# Antibody Fv designs against the lineage-specific thermal regulator protein

Target, the bacterial lineage-specific thermal regulator protein: MAKSPAPALLQGTLDLLILHALQRGSLHGYAIAQTIHLLSDEVLRVEEGSLYPALYRLELDGAIAATWGLSENNRKAKYYELTRHGRRVLAAQHDTWTRLSMAVGRVLANQP

Starting Fv, heavy chain (HC) and light chain (LC) each numbered sequentially: VH: QITLKESGPTLVKPTQTLTLTCTFSGFPNELEAGRQSWIRQPPGKALEWLASIYYNGTKVYNPSLKSRLTVTKDTSKNQVVLTMTNMDPVDTATYYCARIDTGDFHYWGQGTLVTVSS VL: DIQMTQSPSSLSTSVGDRVTITCRASQDVSNRLAWYQQKPGKAPKLLIYDADSLESGVASRFSGSGSGTDFTFTISSLQPEDVATYFCQQYGYIPFTFGQGTKLEIK

Predicted starting complex, target first:
Amino acid sequence: MAKSPAPALLQGTLDLLILHALQRGSLHGYAIAQTIHLLSDEVLRVEEGSLYPALYRLELDGAIAATWGLSENNRKAKYYELTRHGRRVLAAQHDTWTRLSMAVGRVLANQP
Amino acid sequence: QITLKESGPTLVKPTQTLTLTCTFSGFPNELEAGRQSWIRQPPGKALEWLASIYYNGTKVYNPSLKSRLTVTKDTSKNQVVLTMTNMDPVDTATYYCARIDTGDFHYWGQGTLVTVSS
Amino acid sequence: DIQMTQSPSSLSTSVGDRVTITCRASQDVSNRLAWYQQKPGKAPKLLIYDADSLESGVASRFSGSGSGTDFTFTISSLQPEDVATYFCQQYGYIPFTFGQGTKLEIK
Repeated sequence: MAKSPAPALLQGTLDLLILHALQRGSLHGYAIAQTIHLLSDEVLRVEEGSLYPALYRLELDGAIAATWGLSENNRKAKYYELTRHGRRVLAAQHDTWTRLSMAVGRVLANQP
Repeated sequence: QITLKESGPTLVKPTQTLTLTCTFSGFPNELEAGRQSWIRQPPGKALEWLASIYYNGTKVYNPSLKSRLTVTKDTSKNQVVLTMTNMDPVDTATYYCARIDTGDFHYWGQGTLVTVSS
Repeated sequence: DIQMTQSPSSLSTSVGDRVTITCRASQDVSNRLAWYQQKPGKAPKLLIYDADSLESGVASRFSGSGSGTDFTFTISSLQPEDVATYFCQQYGYIPFTFGQGTKLEIK
């Protein structure tokens, strides 16, 4: 039987997931998407069409920064890292998500 | 109370391999502690970045020295180790361990002078 | 590799004076530039990161500006304890590279 389609990301959650993936160190773009996929037990797939615009936006906002360097294959690669600002944004967004998910859970569990 | 301290030999002969250990403490968590770098400064000269290692195991080396450098970590001991092969008198420098942020360095060890001479 | 050229190489001025040091990168490093202070026999101390952001615990008389290739470091009113060598460092490209330094002295 075919598997169910992957759930769509809630609006605004991609930024949180990108920032979370970068907590542990520098990653190039493909590795960020792969990290989100693996950590979600293969449920969430972030496509390049969503990923790179989000990376660009986060970079303009100063939450992440890029450094050009060489990969293990000696090819030019762009690596992303959290800035000091990005670590604060991640903490705030994580807290907001925690409160939102609990509030939604309460609504769904209670009678109207 | 965040500290980094370099340890290892202070005198090395040409062609020998240098091994330096950075021991760090006082960081609030393993993610903050797990981003360490090696930087050297020859007497009277500019700083030269050697290598960085991140908590996720990503290692980044200065390309001009990459064939001579190895950086490893032991998270259980709060240590990062630099190995540099084929030492030469031009490698005489103070070697620093420093915590890297996004490429800038905001916690430094005191440094250890390594002299390479016959 | 990106070369970082500082000017001047040395500077002698009076307590209370405004000090300006410049740094030029050989190619565009965006805002990925830091300024360090180093006193003799000591490790460098980070003062400014991302070109214009003051590191925590650093006195407000220190500031930075610029983007791309041309960067400026300023001490608004020189204090006796500011005698040191000052370095810029880029981190837009690997390898991370440092300027040769500017030695600051008091007349």

All structures and binding outcomes here are computed predictions, and none comes from an assay.

## Design 1: HC Val60Phe

HC Val60, in CDR-H2, has no consistent contact with the target. Binding-wise, the Val60Phe variant is predicted to be greatly improved. The ring rests against target Ser26 and Tyr79, probably filling a space between loop and strand that valine cannot span. This becomes the running best.

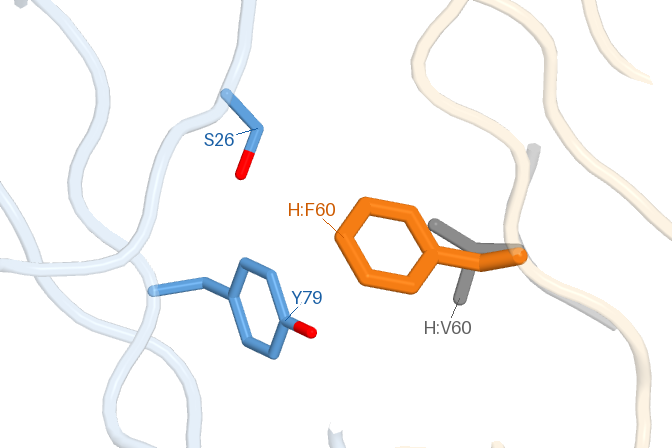
HC Val60Phe with target Ser26 and Tyr79, showing the old side chain in gray, the new in orange and target residues in blue. In every panel, a dashed line is a polar contact in that particular model; only those that persist from model to model count as bonds in the text.

## Design 2: HC Tyr54Phe

HC Tyr54, in CDR-H2, lies against target Gly25, Ser26 and Glu81, hydrogen-bonding to the last. Against the target, the Tyr54Phe variant is expected to perform on par with the running best. The packing survives without the hydrogen bond, so the hydroxyl seems dispensable. Tyrosine stays.

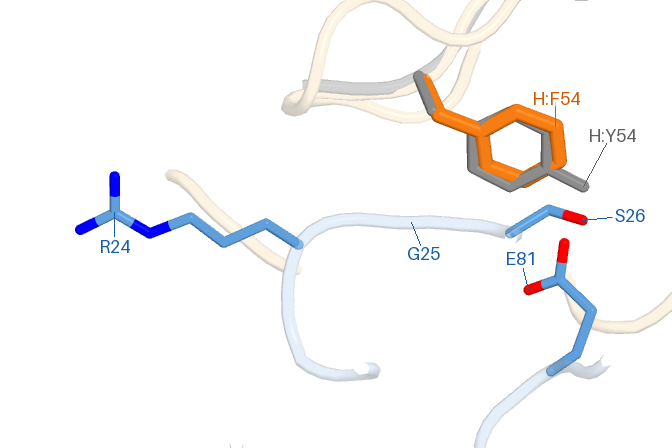
HC Tyr54Phe with target Gly25, Ser26 and Glu81.

## Design 3: HC Arg35Glu

HC Arg35, in CDR-H1, forms a salt bridge with target Glu81 and sits near the like-charged target Arg87. By the model's reckoning, the Arg35Glu variant is a far weaker binder than the running best. Glutamate only grazes target Arg24 and Gly25. HC Tyr55 also loses its backbone hydrogen bond to target Arg24, and HC Phe60 leaves target Ser26. Replacing attraction to Glu81 with repulsion likely unsettles the whole patch. The swap is dropped.

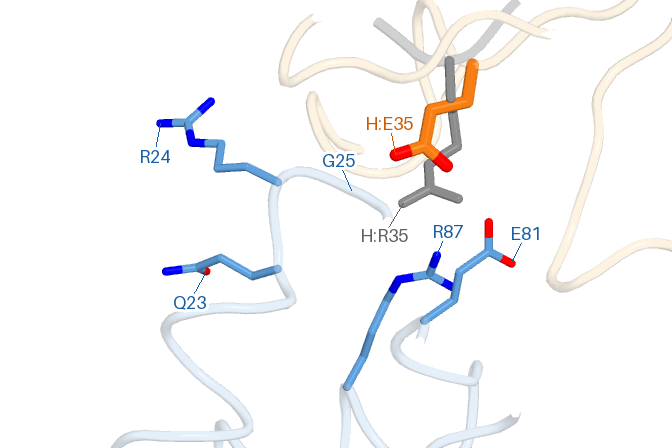
HC Arg35Glu with target Arg24, Gly25, Glu81 and Arg87.

## Design 4: LC Phe96His

LC Phe96, in CDR-L3, leans on target Thr67. The computed binding outcome for Phe96His, compared with the running best, is a wash. Histidine hardly reaches Thr67, suggesting that this contact contributes little. Phenylalanine stays.

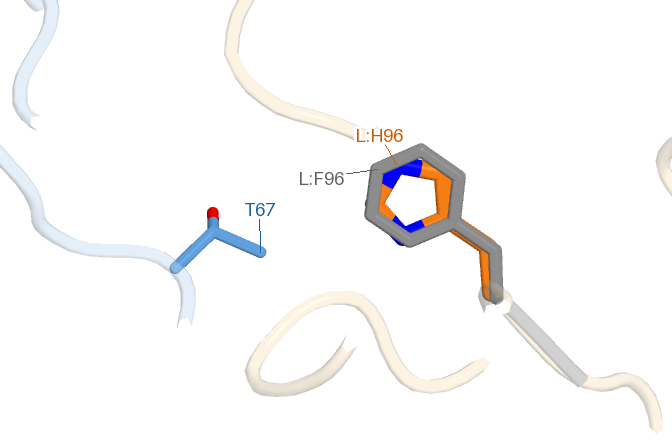
LC Phe96His beside target Thr67.

## Design 5: HC Glu32Asp

HC Glu32, in CDR-H1, makes a salt bridge with Arg87 on a target helix. Effect on affinity, Glu32Asp: none expected. The shorter acid loses the bridge and only brushes Arg87, so the pairing may be worth little more than contact with water. The swap is not kept.

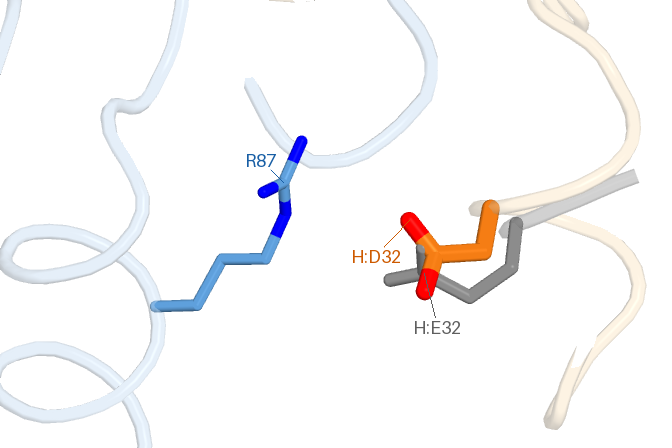
HC Glu32Asp beside target Arg87.

## Design 6: LC Tyr93Phe

LC Tyr93, in CDR-L3, sits against target Trp68. What the Tyr93Phe variant does to predicted binding, relative to the running best, is essentially nothing. Phenylalanine keeps the contact, which apparently needs no hydroxyl. The running best stands.

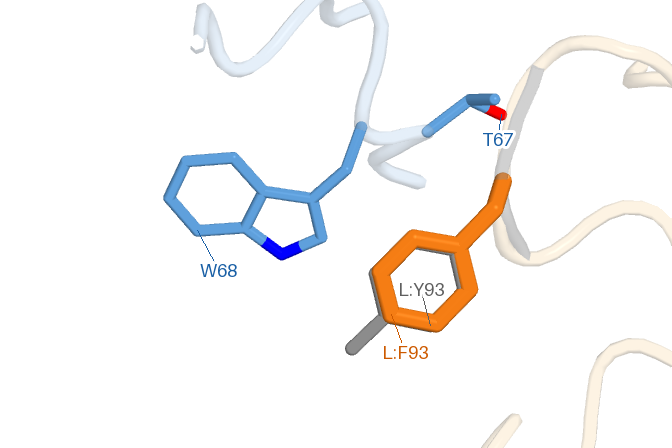
LC Tyr93Phe with target Thr67 and Trp68.

## Design 7: LC Tyr49Phe

LC Tyr49, a framework residue, lies against target Arg84. Binding-wise, the Tyr49Phe variant is modelled as unchanged. The ring still meets Arg84 and presumably supplies whatever this position contributes. Tyrosine remains.

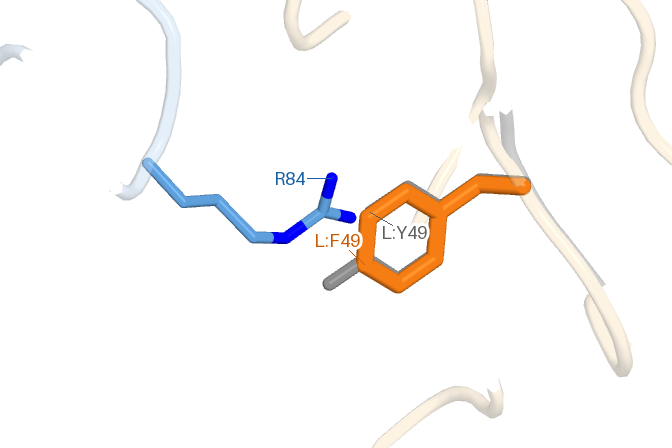
LC Tyr49Phe beside target Arg84.

## Design 8: LC Tyr91Ala

LC Tyr91, in CDR-L3, hydrogen-bonds through its backbone to target Thr67. Against the target, the Tyr91Ala variant is predicted to perform better than the running best. Alanine keeps that bond, and the changes appear in CDR-H3. The HC Thr102 backbone gains a hydrogen bond to target Glu81, HC Asp101 comes near that same acid, and HC Asp104 loses its salt bridge with target Arg84. Removing the ring may let CDR-H3 settle differently, though these mixed changes do not fully explain the gain. The swap is carried forward.

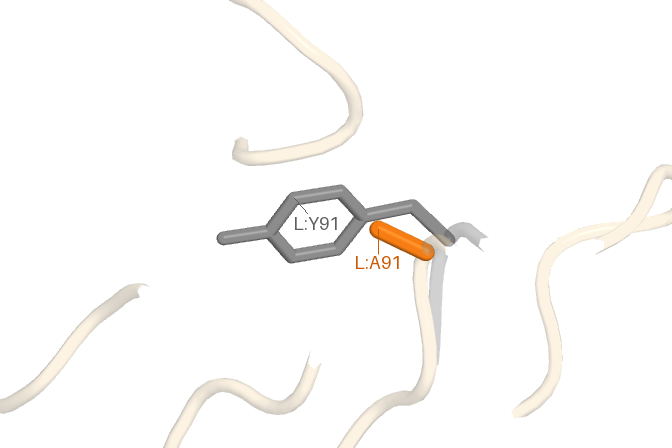
LC Tyr91Ala, with no target residue close enough to draw.

## Design 9: HC Asp101Phe

HC Asp101, in CDR-H3, forms salt bridges with target Arg84 and Arg87 but lies near target Glu81. By the model's reckoning, the Asp101Phe variant is as good a binder as the running best. The ring lies across target Thr83, Arg84 and Arg87. New packing and relief from repulsion plausibly offset the lost bridges. Aspartate stays.

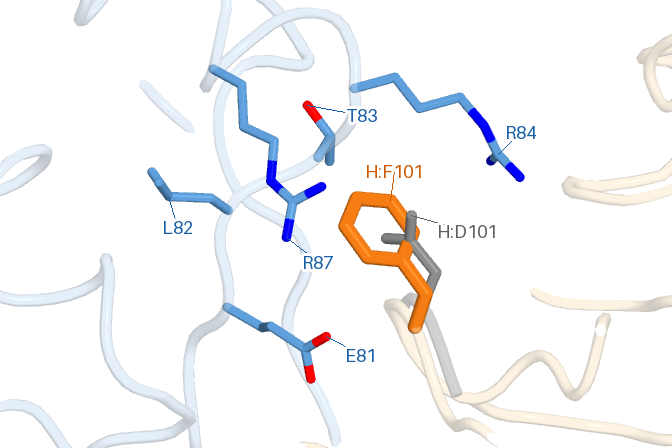
HC Asp101Phe with target Glu81, Thr83, Arg84 and Arg87.

## Design 10: HC Thr102Lys

HC Thr102, in CDR-H3, nestles against target Ala65, Glu81 and Thr83, its backbone hydrogen-bonded to Glu81. The predicted binding outcome for Thr102Lys, set against the running best, is a loss. Lysine keeps the same contacts, so they do not explain the result. A long, charged side chain may be costly to accommodate here. The swap is dropped.

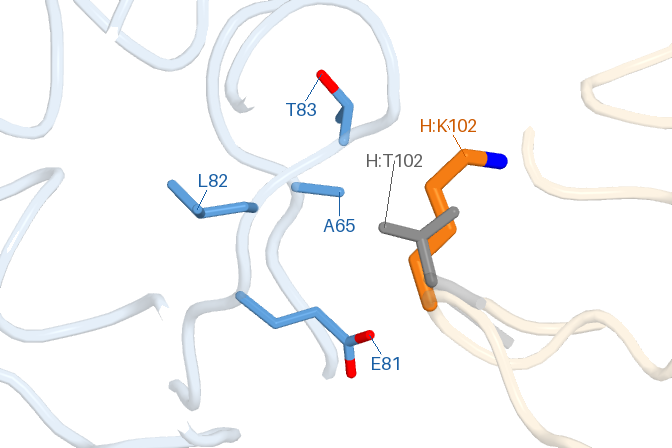
HC Thr102Lys with target Ala65, Glu81 and Thr83.

## Design 11: LC Ile94His

LC Ile94, in CDR-L3, touches target Thr67 and pairs backbone to backbone with target Trp68. Effect on affinity, Ile94His: none predicted. Histidine preserves both interactions and also meets target Gly69. The position probably tolerates the swap because its hydrogen bond uses the main chain. Isoleucine remains.

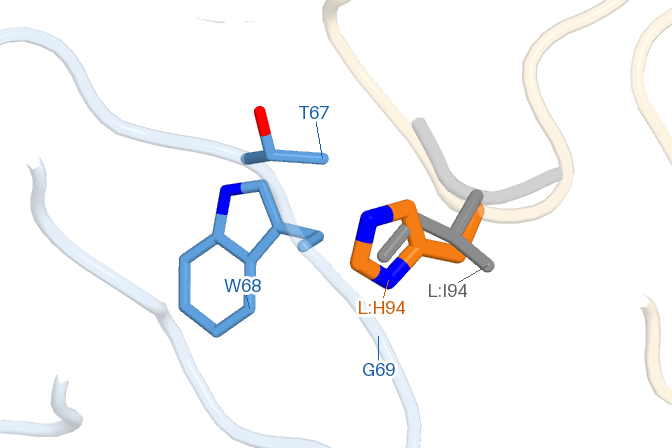
LC Ile94His with target Thr67, Trp68 and Gly69.

## Design 12: LC Gly92Asn

LC Gly92, in CDR-L3, also shares a main-chain hydrogen bond with target Trp68. The Gly92Asn variant does essentially nothing to computed binding relative to the running best. The bond persists and the added side chain finds no partner, which likely accounts for the tie. Glycine stays.

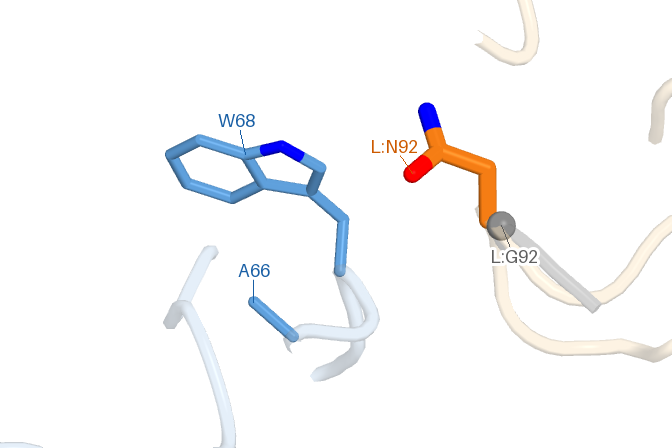
LC Gly92Asn with target Ala66 and Trp68.

## Design 13: LC Arg32Ile

LC Arg32, in CDR-L1, donates a hydrogen bond to the backbone of target Ala66. Against the target, the Arg32Ile variant is expected to perform worse than the running best. Isoleucine makes only glancing contact with Ala66. Shorter and nonpolar, it cannot replace the bond to this strand, which likely explains the loss. Arginine is retained.

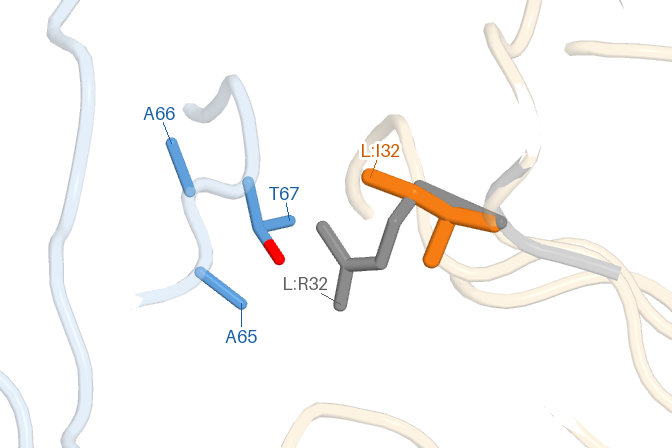
LC Arg32Ile with target Ala65, Ala66 and Thr67.

## Design 14: HC Thr58Ser

HC Thr58, in CDR-H2, rests on target Ser26 and hydrogen-bonds to its backbone. Binding-wise, the Thr58Ser variant is predicted to be unchanged. Serine keeps the bond but gives up the packing, so the methyl group appears unimportant. Threonine stays.

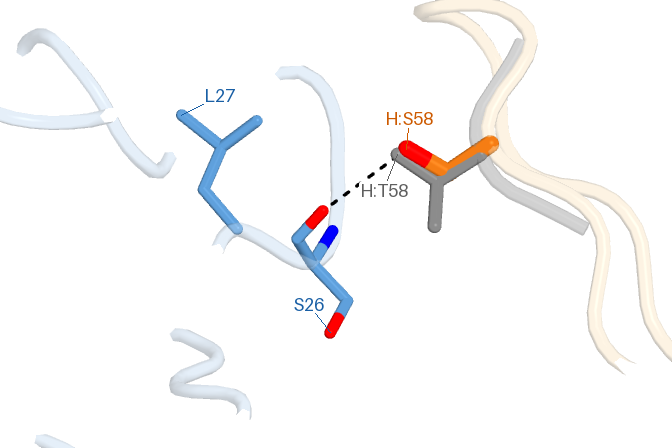
HC Thr58Ser with target Ser26 and Leu27.

## Design 15: HC Thr102Arg

HC Thr102 contacts target Ala65, Glu81 and Thr83, with its backbone bonded to Glu81. By the model's reckoning, the Thr102Arg variant is a much weaker binder than the running best. Arginine retains these contacts, but LC Tyr49 comes away from target Arg84. Together with the lysine result, this suggests that long, positive side chains fit poorly despite the nearby acid, although size and charge are not separated. The swap is dropped.

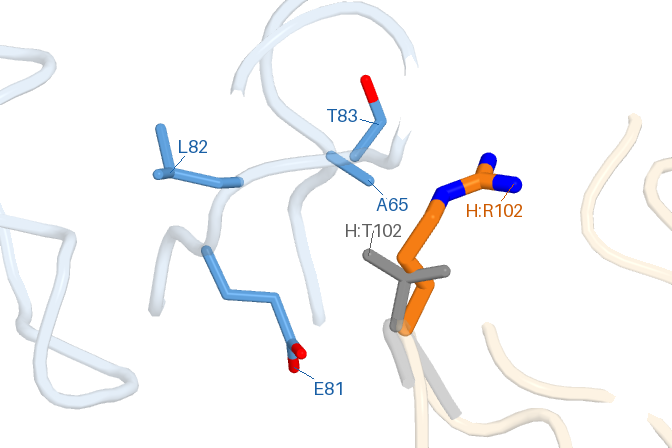
HC Thr102Arg with target Ala65, Glu81 and Thr83.

## Design 16: HC Tyr55Leu

HC Tyr55, in CDR-H2, lies against target Arg24, and their backbones share a hydrogen bond. The modelled binding outcome for Tyr55Leu, compared with the running best, is a gain. Leucine keeps both interactions, and HC Glu30 forms a new salt bridge with Arg24. The smaller side chain may give those charges room to meet. The swap is carried forward.

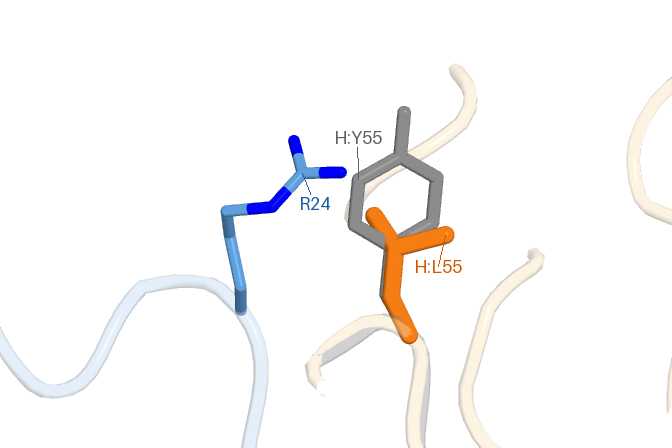
HC Tyr55Leu beside target Arg24.

## Design 17: HC Asn56Gln

HC Asn56, in CDR-H2, touches target Arg24 and Gly25. Its main chain bonds to that of Arg24, and its side chain to the backbone of target Ser26. Expected effect on affinity, Asn56Gln: detrimental. Glutamine holds the Arg24 and Gly25 contacts and reaches target Leu27, but loses the Ser26 bond. The HC Glu30 salt bridge and the packing of HC Thr58 against Ser26 also disappear. The extra methylene probably carries the amide past its partner. Asparagine stays.

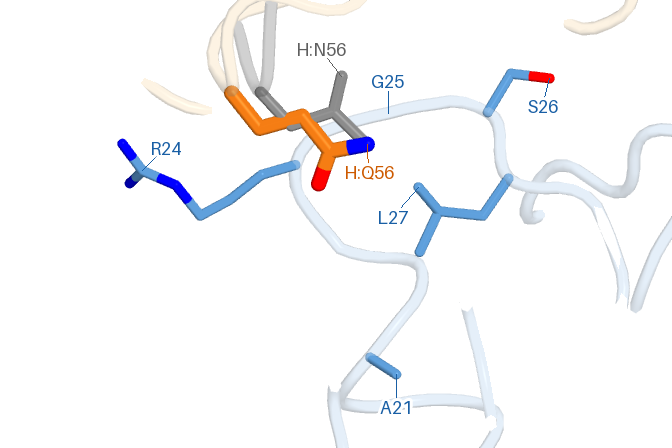
HC Asn56Gln with target Arg24, Gly25, Ser26 and Leu27.

## What the predictions favor

The best overall is design 16, which combines HC Tyr55Leu/Val60Phe with LC Tyr91Ala. It is predicted to bind far better than the start, with a confidently modelled interface.

Final sequence: VH: QITLKESGPTLVKPTQTLTLTCTFSGFPNELEAGRQSWIRQPPGKALEWLASIYLNGTKFYNPSLKSRLTVTKDTSKNQVVLTMTNMDPVDTATYYCARIDTGDFHYWGQGTLVTVSS VL: DIQMTQSPSSLSTSVGDRVTITCRASQDVSNRLAWYQQKPGKAPKLLIYDADSLESGVASRFSGSGSGTDFTFTISSLQPEDVATYFCQQAGYIPFTFGQGTKLEIK

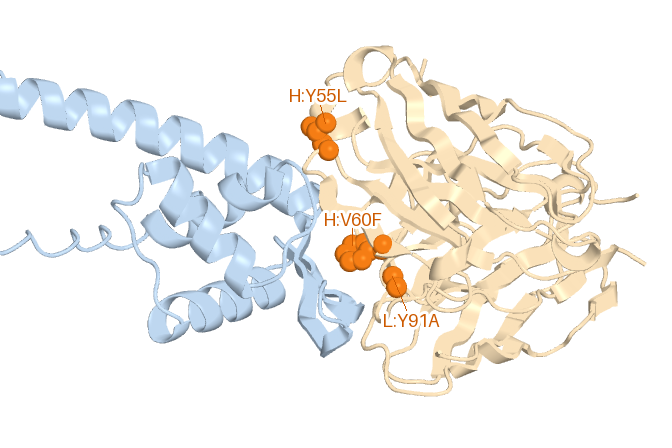
The final complex, with the target pale blue, the binder pale orange and side chains that differ from the start as orange spheres.

Around the target's Arg24–Ser26 loop, the predictions favor a closely fitted CDR-H2: leucine over tyrosine at HC 55, the short amide of asparagine at HC 56, and phenylalanine at HC 60, which also reaches target Tyr79. Either tested ring serves at HC 54, as does serine or threonine at HC 58.

At target Glu81, they favor a positive partner, HC Arg35, and a compact residue such as threonine at HC 102. Along the target's Ala66–Trp68 strand, they favor a long hydrogen-bond donor at LC 32 and a small side chain at LC 91, while the backbone pairing at LC 92 and 94 tolerates the swaps tried. The salt bridges from HC 32 and HC 101 to the target helix appear individually replaceable.

The swaps to avoid, by these predictions, are an acid at HC 35, lysine or arginine at HC 102, a longer amide at HC 56, and a nonpolar residue such as isoleucine at LC 32.